Mutations in a nanobody directed at an Oceanirhabdus phosphoesterase

The target was a phosphoesterase from Oceanirhabdus, or possibly one domain of it: MKIAVLSDTHGNKSMMSRAVEKIQHCDVVIHLGDNDRDVEYLRRYIELPFHVVRGNCDFGSKAPNELLQHVGGKKILMTHGHKYNVKYSLMRLIYRGEEADADIILFGHTHAPMKEYNQNTLIMNPGSVGNPRMGPATIGLIEIKGEVIQSSIVEI

The starting binder was a nanobody, numbered sequentially along its chain: QVQLVESGGGLVQAGDSLRLSCAASGRTFDIDAMGWFRQAPGKERERVASIDVDTDDTDYADSVKGRFTISRDNAKRTLYLQMNTLKPEDTAVYYCAAADEDDNIYWGQGTQVTVSS

Predicted starting complex, target first:
């Protein structure tokens, strides 16, 4: 199971096209919001299933602000992160992940890539496709092989 | 708990400019996104522009890119929409919107913009 993780695309079609080139080999795409409507653009170029959550700038979106899904046999918590105040601390998000017994926690909002393990839990921010804060635009890639989770942050 | 008041609308000619203002008051400390929407007669309300309060990242509807600019003055708690090169199809009621950390949305009363040919 190969998972592409995108966040904070902010309508940047040029950068989204570069992201599309990097994710053609994946099985599923996760979009973490800002802006969830960018999925309509991405679907023109990628015939993959999408999981979508809304960000703080996605006014009136029908996308949920959080998803908890089994993907490749792993429980993945997906959120933009704004409702957990991830710009200040990951504490509330980590508690939510523990409460949900998540194997993987995905968040955005900060526009800064992050990949950390808390014991057996992967915590990842893929960074921003459309407007990175420090460094290049990035995406996340996750591969699940049985019980093994492999992850990387990839520059685009 | 957030109050939004728009101003700056009016009647103008095609090609003119207008600047809309939105004054925010009340509990603004947990607002993390703001935006402008518009509703033309017989149409659904549509997003015009949005801004992330913390990062100042902006996003625009395709129909206004290059003509409209969203900005804010944090000290005055004011959101702006600079509208240049106005067209008759920009005629609408323009609404200010704000979202808090819990995704509650607060709307202003709207200000009419009318662009005559």
């Amino acid at each position: 199971m190969k998972i592409a993780v995108l966040s904070d695309t902010h309508g940047n079609k040029s950068m989204m096209s570069r992201a599309v080139e990097k994710i053609q080999h994946c099985d599923v795409v996760i979009h973490l919001g800002d802006n969830d409507r960018d999925v309509e653009y991405l679907r023109r170029y990628i015939e993959l299933p999408f999981h979508v959550v809304r960000g703080n700038c996605d006014f009136g979106s029908k996308a949920p602000n959080e998803l908890l899904q089994h993907v490749g046999g792993k429980k993945i918590l997906m959120t933009h992160g704004h409702k957990y105040n991830v710009k200040y601390s990951l504490m509330r998000l980590i508690y939510r992940g523990e409460e949900a017994d998540a194997d993987i926690i995905l968040f955005g909002h900060t526009h800064a890539p992050m990949k950390e393990y808390n014991q057996n839990t992967l915590i990842m921010n893929p960074g921003s496709v459309g407007n990175p804060r420090m460094g290049p635009a990035t995406i996340g890639l996750i591969e699940i092989k049985g019980e093994v989770i492999q992850s990387s942050i990839v520059e685009i | 708990q957030v109050q939004l008041v728009e101003s700056g609308g009016g009647l103008v000619q095609a090609g003119d400019s207008l600047r809309l203002s939105c004054a925010a008051s009340g509990r603004t400390f947990d607002i993390d996104a703001m935006g402008w929407f518009r509703q033309a007669p017989g149409k659904e309300r549509e997003r015009v522009a949005s801004i992330d309060v913390d990062t100042d990242d902006t996003d625009y509807a395709d129909s206004v890119k290059g003509r409209f600019t969203i900005s804010r003055d944090n000290a005055k708690r004011t959101l702006y929409l600079q509208m240049n090169t106005l067209k008759p199809e920009d005629t609408a009621v323009y609404y200010c919107a704000a979202a808090d950390e819990d995704d509650n949305i607060y709307w202003g009363q709207g200000t009419q913009v009318t662009v005559s040919s």

All structures and binding outcomes described here were computed, and none was measured.

1. The S50L/D54Y/D59H variant was expected to bind more weakly than the starting design, which remained the incumbent. Binder Asp54 had formed a salt bridge with target Lys87, and Asp59 with target Arg37, while Ser50 lay at the edge of target Cys57 and Phe59. The variant could not be placed reliably, and the loss of charge pairing was one plausible cause.

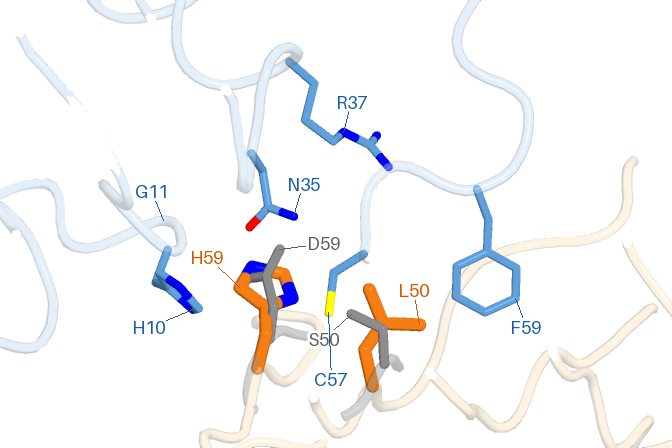
D59H and S50L, with old side chains in gray, new ones in orange, and target residues, including Arg37, Cys57 and Phe59, in blue. In every panel, a dashed line is a polar contact in that particular model; the discussion ignores those that don't recur across predictions.

2. The T55I/D57S/I105T variant showed greatly improved predicted binding and became the incumbent. In CDR2, Ile55 packed against target His109 and His111 and made a backbone hydrogen bond to Arg133, where threonine had made only glancing contact. Binder Ser57 kept a hydrogen bond to target Asn131 but gave up aspartate's links to His111 and Arg133. In CDR3, Thr105 stayed against target Phe59 and added a hydrogen bond to the Gly60 backbone. Added nonpolar surface and a well-placed hydroxyl may both have contributed.

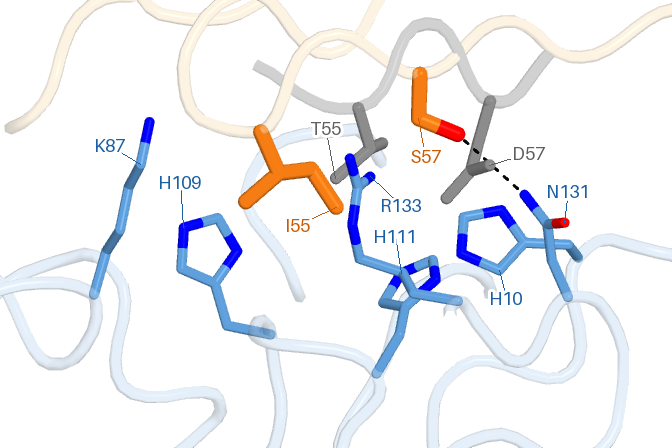
T55I and D57S with target His109, His111, Asn131 and Arg133.

3. For D52S/D54E/D103Q, the prediction was this: far weaker binding. Binder Asp52 had hydrogen-bonded to target Asn56, Asp54 to target Lys87 and His109, and Asp103 to target Asn65 and His82. No dependable pose emerged. Such bonds are sensitive to side-chain reach, which each mutation altered.

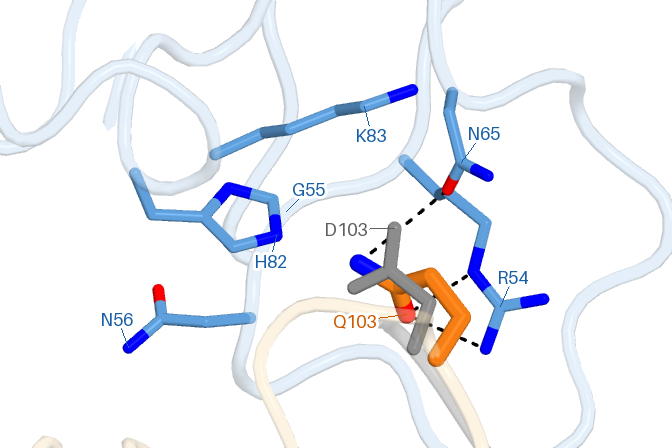
D103Q with target Arg54, Asn65, His82 and Lys83.

4. The D32S/D59N/A99L variant was expected to bind far more weakly than the incumbent. Binder Asp59 had by then hydrogen-bonded to target His10, Ala99 had rested on target Phe59, and Asp32 in CDR1 had only brushed the surface. Without a credible model of the complex, the loss of negative charge could not be separated from the added bulk of leucine.

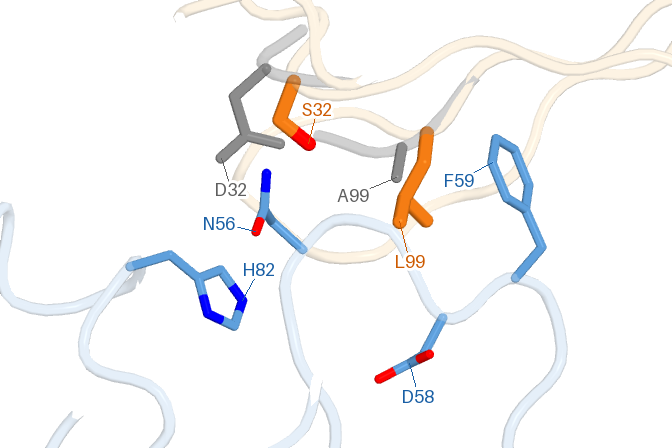
A99L and D32S with target Asn56, Asp58, Phe59 and His82.

5. The A98S/E101N/D103R variant showed sharply reduced binding in the model, and its placement was uncertain. Within CDR3, Ala98 and Glu101 had been peripheral, whereas Asp103 had lain against target Arg54 and His82. An arginine there might be repelled by Arg54, although the trial did not isolate that effect.

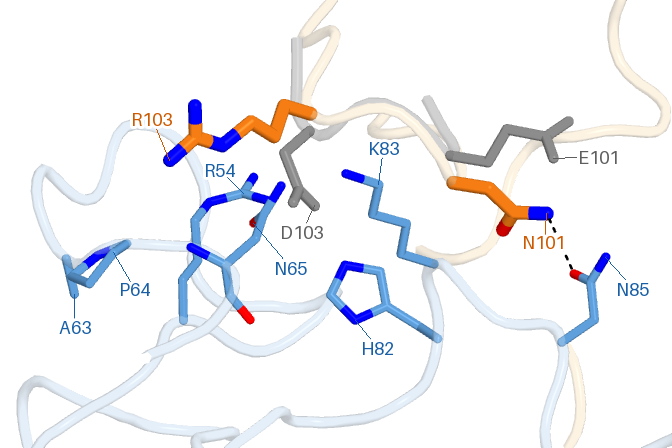
D103R and E101N with target Arg54, Asn65, His82 and Lys83.

6. With D56S/D59T/A98R, the outcome came down to weaker predicted binding. Binder Thr59 preserved the hydrogen bond and packing with target His10, Ser56 stayed clear of the target, and Arg98, like alanine, merely grazed target Phe59. Framework Arg47 even gained a hydrogen bond to target Asn35. The contacts did not explain the decline.

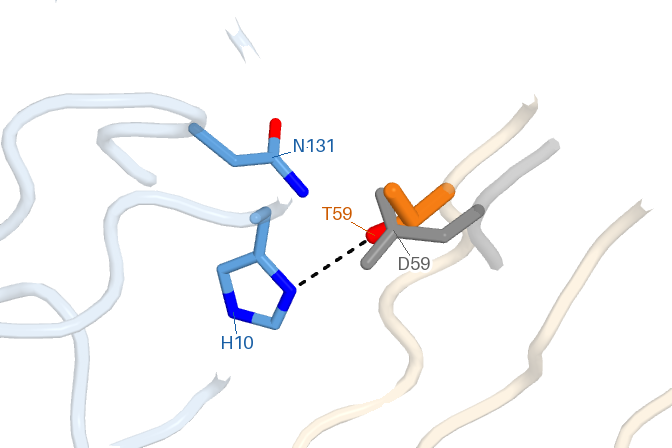
D59T with target His10 and Asn131.

7. The A33V/D103N/T105N variant was predicted to bind much less well than the incumbent. Binder Ala33 had fitted against target Cys57 and Phe59, Thr105 against target Phe59 and Gly60, and Asp103 beside target Arg54. No pose could be trusted, so crowding around Phe59 and the removal of a charge near Arg54 remained conjectures.

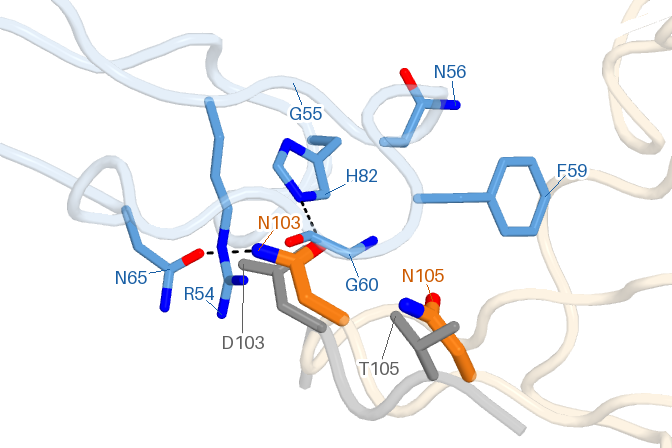
D103N and T105N with target Arg54, Phe59, Gly60 and Asn65.

8. The D32T/M34V variant showed essentially unchanged predicted binding and was not carried forward. In CDR1, Thr32 gained a backbone hydrogen bond to target Asn56, while Val34 was as marginal to target Phe59 as methionine had been. Binder Ile55 lost its packing against target His109, so small gains and losses may have cancelled.

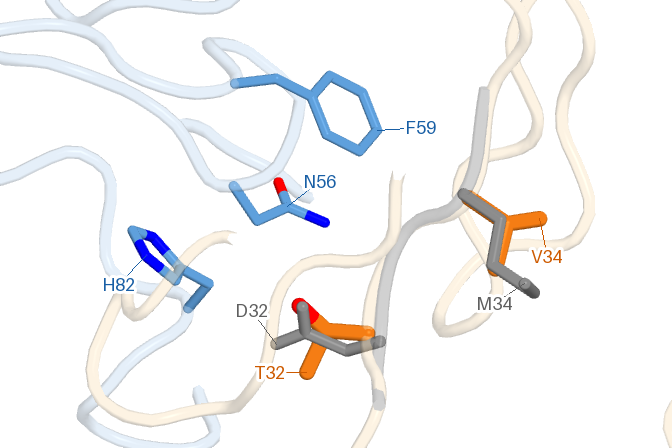
D32T and M34V with target Asn56, Phe59 and His82.

9. The computed verdict on D54R/T105I was much weaker binding, with no reliable pose. Isoleucine removed the hydroxyl with which binder Thr105 had bonded to target Gly60, and arginine reversed the charge facing target Lys87 and His109. Because the starting design had accommodated Ile105, the arginine was the likelier reason for the uncertain placement, though both mutations could have been costly.

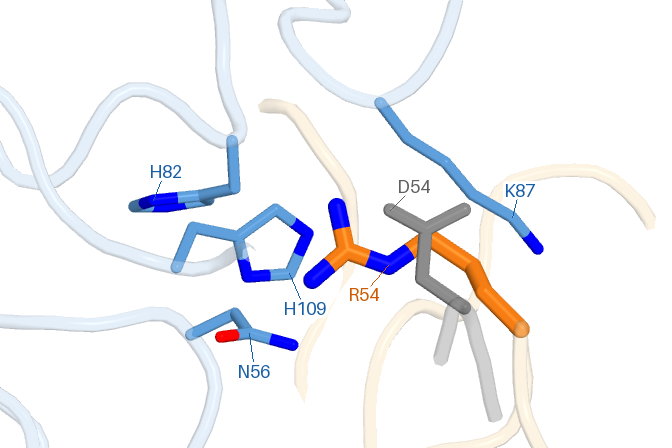
D54R, laid onto the earlier design's pose, with target Asn56, His82, Lys87 and His109.

10. The D32Q/T58I/A99I variant was expected to bind more strongly than the incumbent, and replaced it. Binder Ile99 covered target Cys57, Asp58 and Phe59, where alanine had reached only Phe59. Binder Gln32 settled against target Asn56, while Ile58 made no lasting contact. Elsewhere, binder Ser50 closed on target Phe59, and Asp103 gained a backbone hydrogen bond to target Arg54. Fuller packing along this target loop probably accounted for the gain.

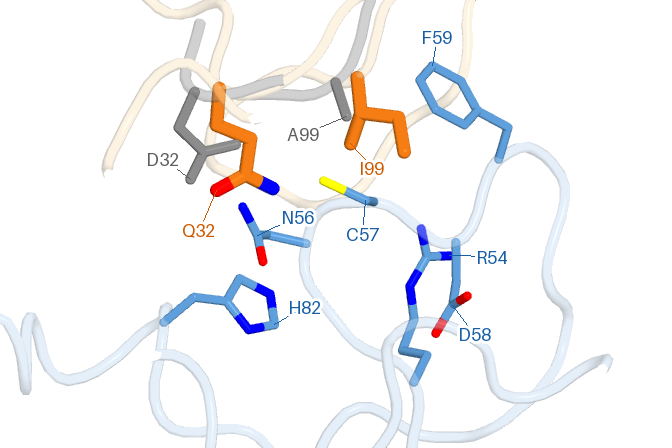
A99I and D32Q with target Asn56, Cys57, Asp58 and Phe59.

11. The D52G/D54E/I99H variant showed greatly reduced predicted binding and adopted no convincing pose. Glycine removed the binder side chain that had engaged target Asn56 and Cys57, and glutamate lengthened the one beside target His109. Histidine put a polar ring where Ile99 had covered target Phe59. Any of these could have disturbed the fit.

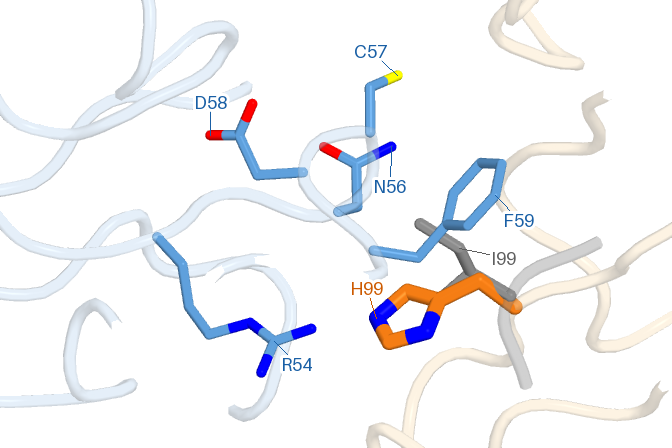
I99H with target Cys57, Asp58 and Phe59.

12. For I55Q/A98W/D103K, the calculation gave this answer: far weaker binding. Binder Lys103 retained hydrogen bonds to target Asn65 and His82 but lost aspartate's salt bridge to Lys83, bringing a positive charge to an already basic patch. Binder Gln55 engaged target His109 in place of His111 and Arg133, and Trp98 hardly reached target Phe59 despite its size. Preserved hydrogen bonds apparently could not offset the changes in charge and packing.

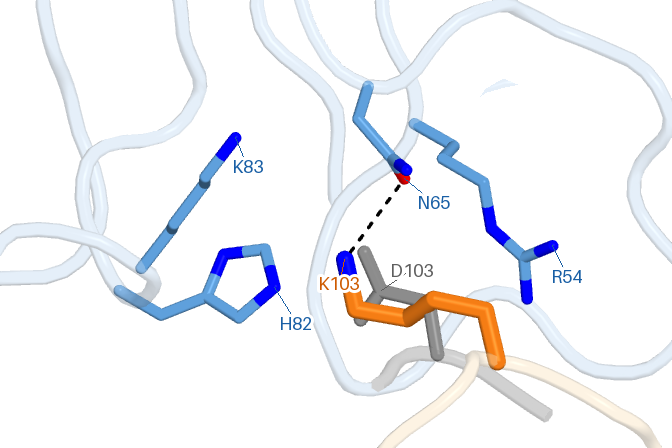
D103K with target Arg54, Asn65, His82 and Lys83.

13. The V53L/E101T variant was predicted to bind more strongly and became the incumbent. Binder residue 53 had no persistent target contact before or after, and Thr101 kept glutamate's backbone hydrogen bond to target Lys83. Binder Ile55 regained packing against target His109, while Ala33 lost it with target Phe59. These shifts offered no clear explanation, and the effect may have been indirect.

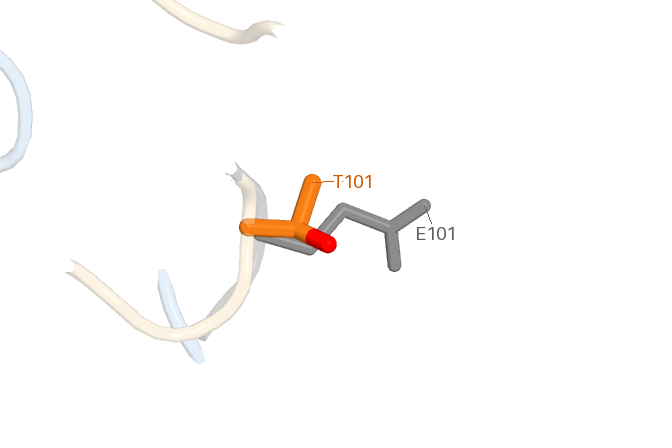
E101T, with no target residue near enough to be drawn.

14. The I55F/D102N/D103E variant showed reduced binding in the model. Binder Phe55 spread across target Lys87, His109, Thr110 and Arg133, but lost the His111 packing and the backbone bond to Arg133, and binder Ser57 released target Asn131. In CDR3, Glu103 kept the salt bridges to target Arg54 and Lys83, while residue 102 stayed peripheral. Conserving hydrophobicity and charge seemed insufficient when the side chains grew.

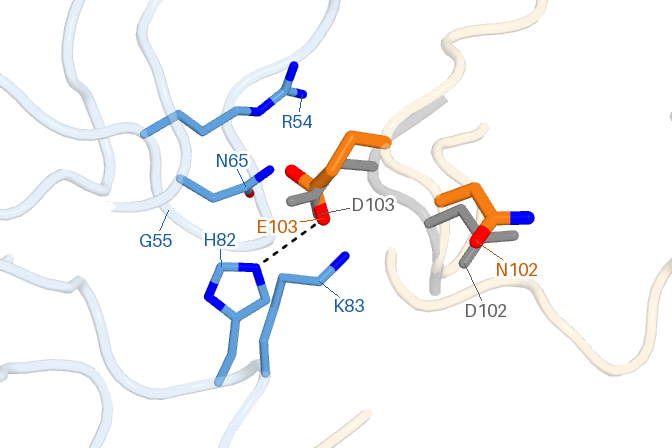
D103E and D102N with target Arg54, Asn65, His82 and Lys83.

15. The forecast for S57R/D59E was straightforward: weaker binding. Both new side chains hydrogen-bonded to target Asn131, but binder Glu59 lost aspartate's bond to target His10. The bonds from binder Arg47 to target Asn35 and from binder Ile55 to target Arg133 also disappeared, suggesting that the longer residues unsettled their neighbors.

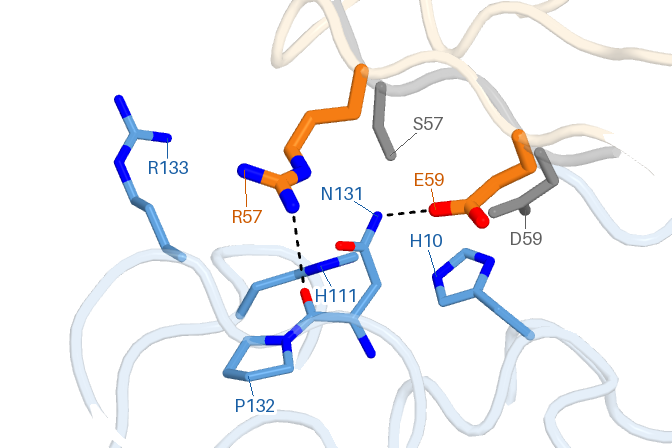
S57R and D59E with target His10, His111, Asn131 and Arg133.

16. The Q32D/I55T/I99K variant was expected to bind far more weakly than the incumbent. Binder Lys99 still met target Phe59 but left Cys57 and Asp58, and its charge lay close to that of target Arg54. Binder Thr55 gave up the packing against target His109 and His111, whereas Asp32 held on to target Asn56. Repulsion and lost nonpolar contact probably acted together.

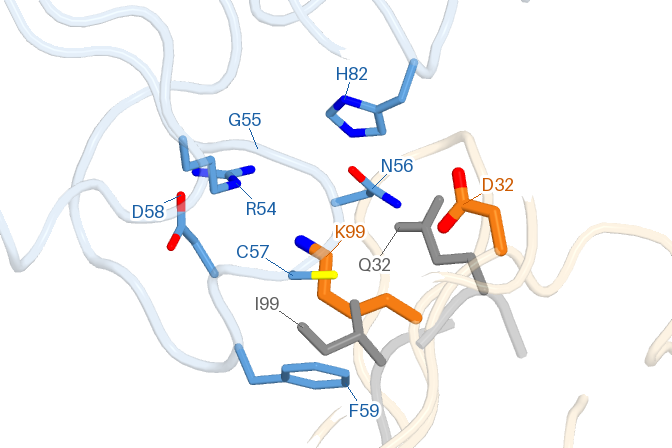
I99K and Q32D with target Arg54, Asn56, Asp58 and Phe59.

17. The S50L/I99L variant showed sharply reduced predicted binding. Both leucines touched target Phe59, but Leu99 exchanged target Cys57 for Asn56. Binder Asp103 lost its hydrogen bonds to target Arg54 and His82, and Thr105 its packing against target Gly60. Extra bulk at position 50 or altered branching at 99 may have displaced CDR3.

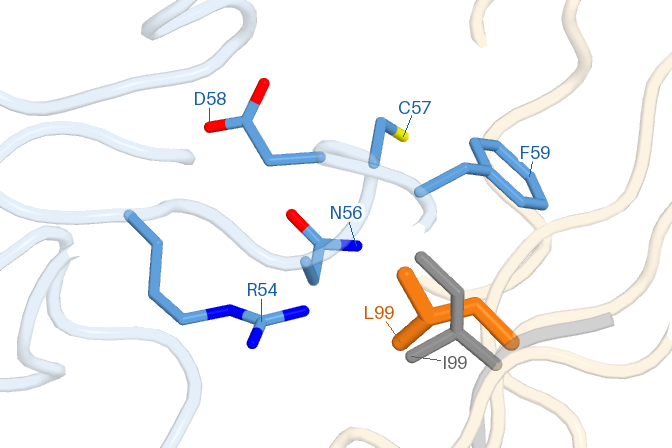
I99L with target Asn56, Cys57, Asp58 and Phe59.

18. With Q32T/D52H/D54H, the result was far weaker computed binding and no settled pose. Binder Gln32 and Asp52 had both engaged target Asn56, and Asp54 had bonded to target Lys87 and His109. Since Thr32 had been tolerated in trial 8, the bulky, largely neutral histidines were the more probable cause.

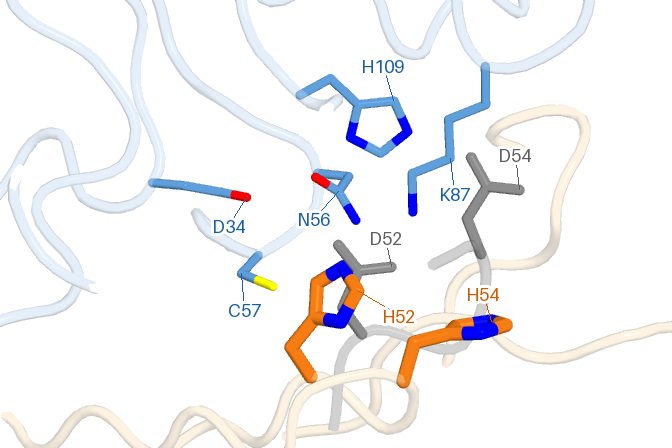
D52H and D54H with target Asp34, Asn56, Lys87 and His109.

The best design was the incumbent from trial 13, which carried D32Q/V53L/T55I/D57S/T58I/A99I/E101T/I105T. Its interface was modelled with confidence, and it was predicted to bind far better than the starting nanobody.

Its sequence was: QVQLVESGGGLVQAGDSLRLSCAASGRTFDIQAMGWFRQAPGKERERVASIDLDIDSIDYADSVKGRFTISRDNAKRTLYLQMNTLKPEDTAVYYCAAIDTDDNTYWGQGTQVTVSS

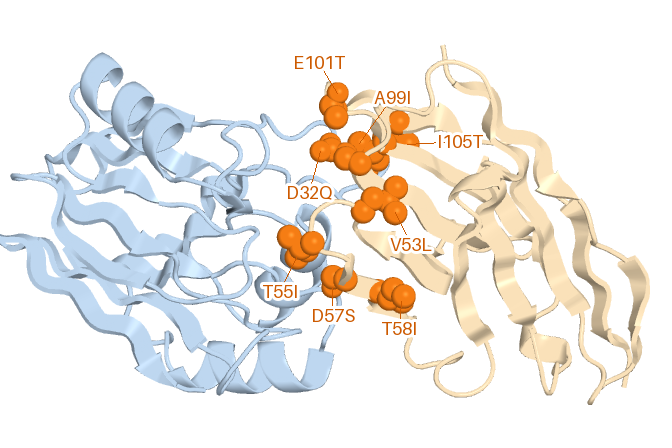
The final complex, with the target in pale blue, the binder in pale orange, and side chains that differ from the start as orange spheres.

The predictions favored a binder that enclosed target Phe59 closely, using framework Phe37 and Trp107, small Ser50 and Ala97, and the beta-branched Ile99 and Thr105, whose hydroxyl also reached the backbone of target Gly60. Binder Gln32 and Ala33 extended this cover to target Asn56 and Cys57. At a second patch, the preferred combination was an aliphatic Ile55 against target His109 and His111 with a short, polar Ser57 at target Asn131.

Around this packing, the predictions favored short acidic side chains: binder Asp52 at target Asn56, Asp54 at target Lys87 and His109, Asp59 at target His10, and Asp103 between target Arg54 and Lys83. Every variant that replaced one of them fared worse, even with glutamate, and even though Asp52 lay near the like charge of target Asp34. The models argued against positive charge at binder positions 54, 99 and 103, leucine at 50 or 99, and longer side chains at 57 and 59. Because mutations were always made in groups, each preference for a single position remained an inference.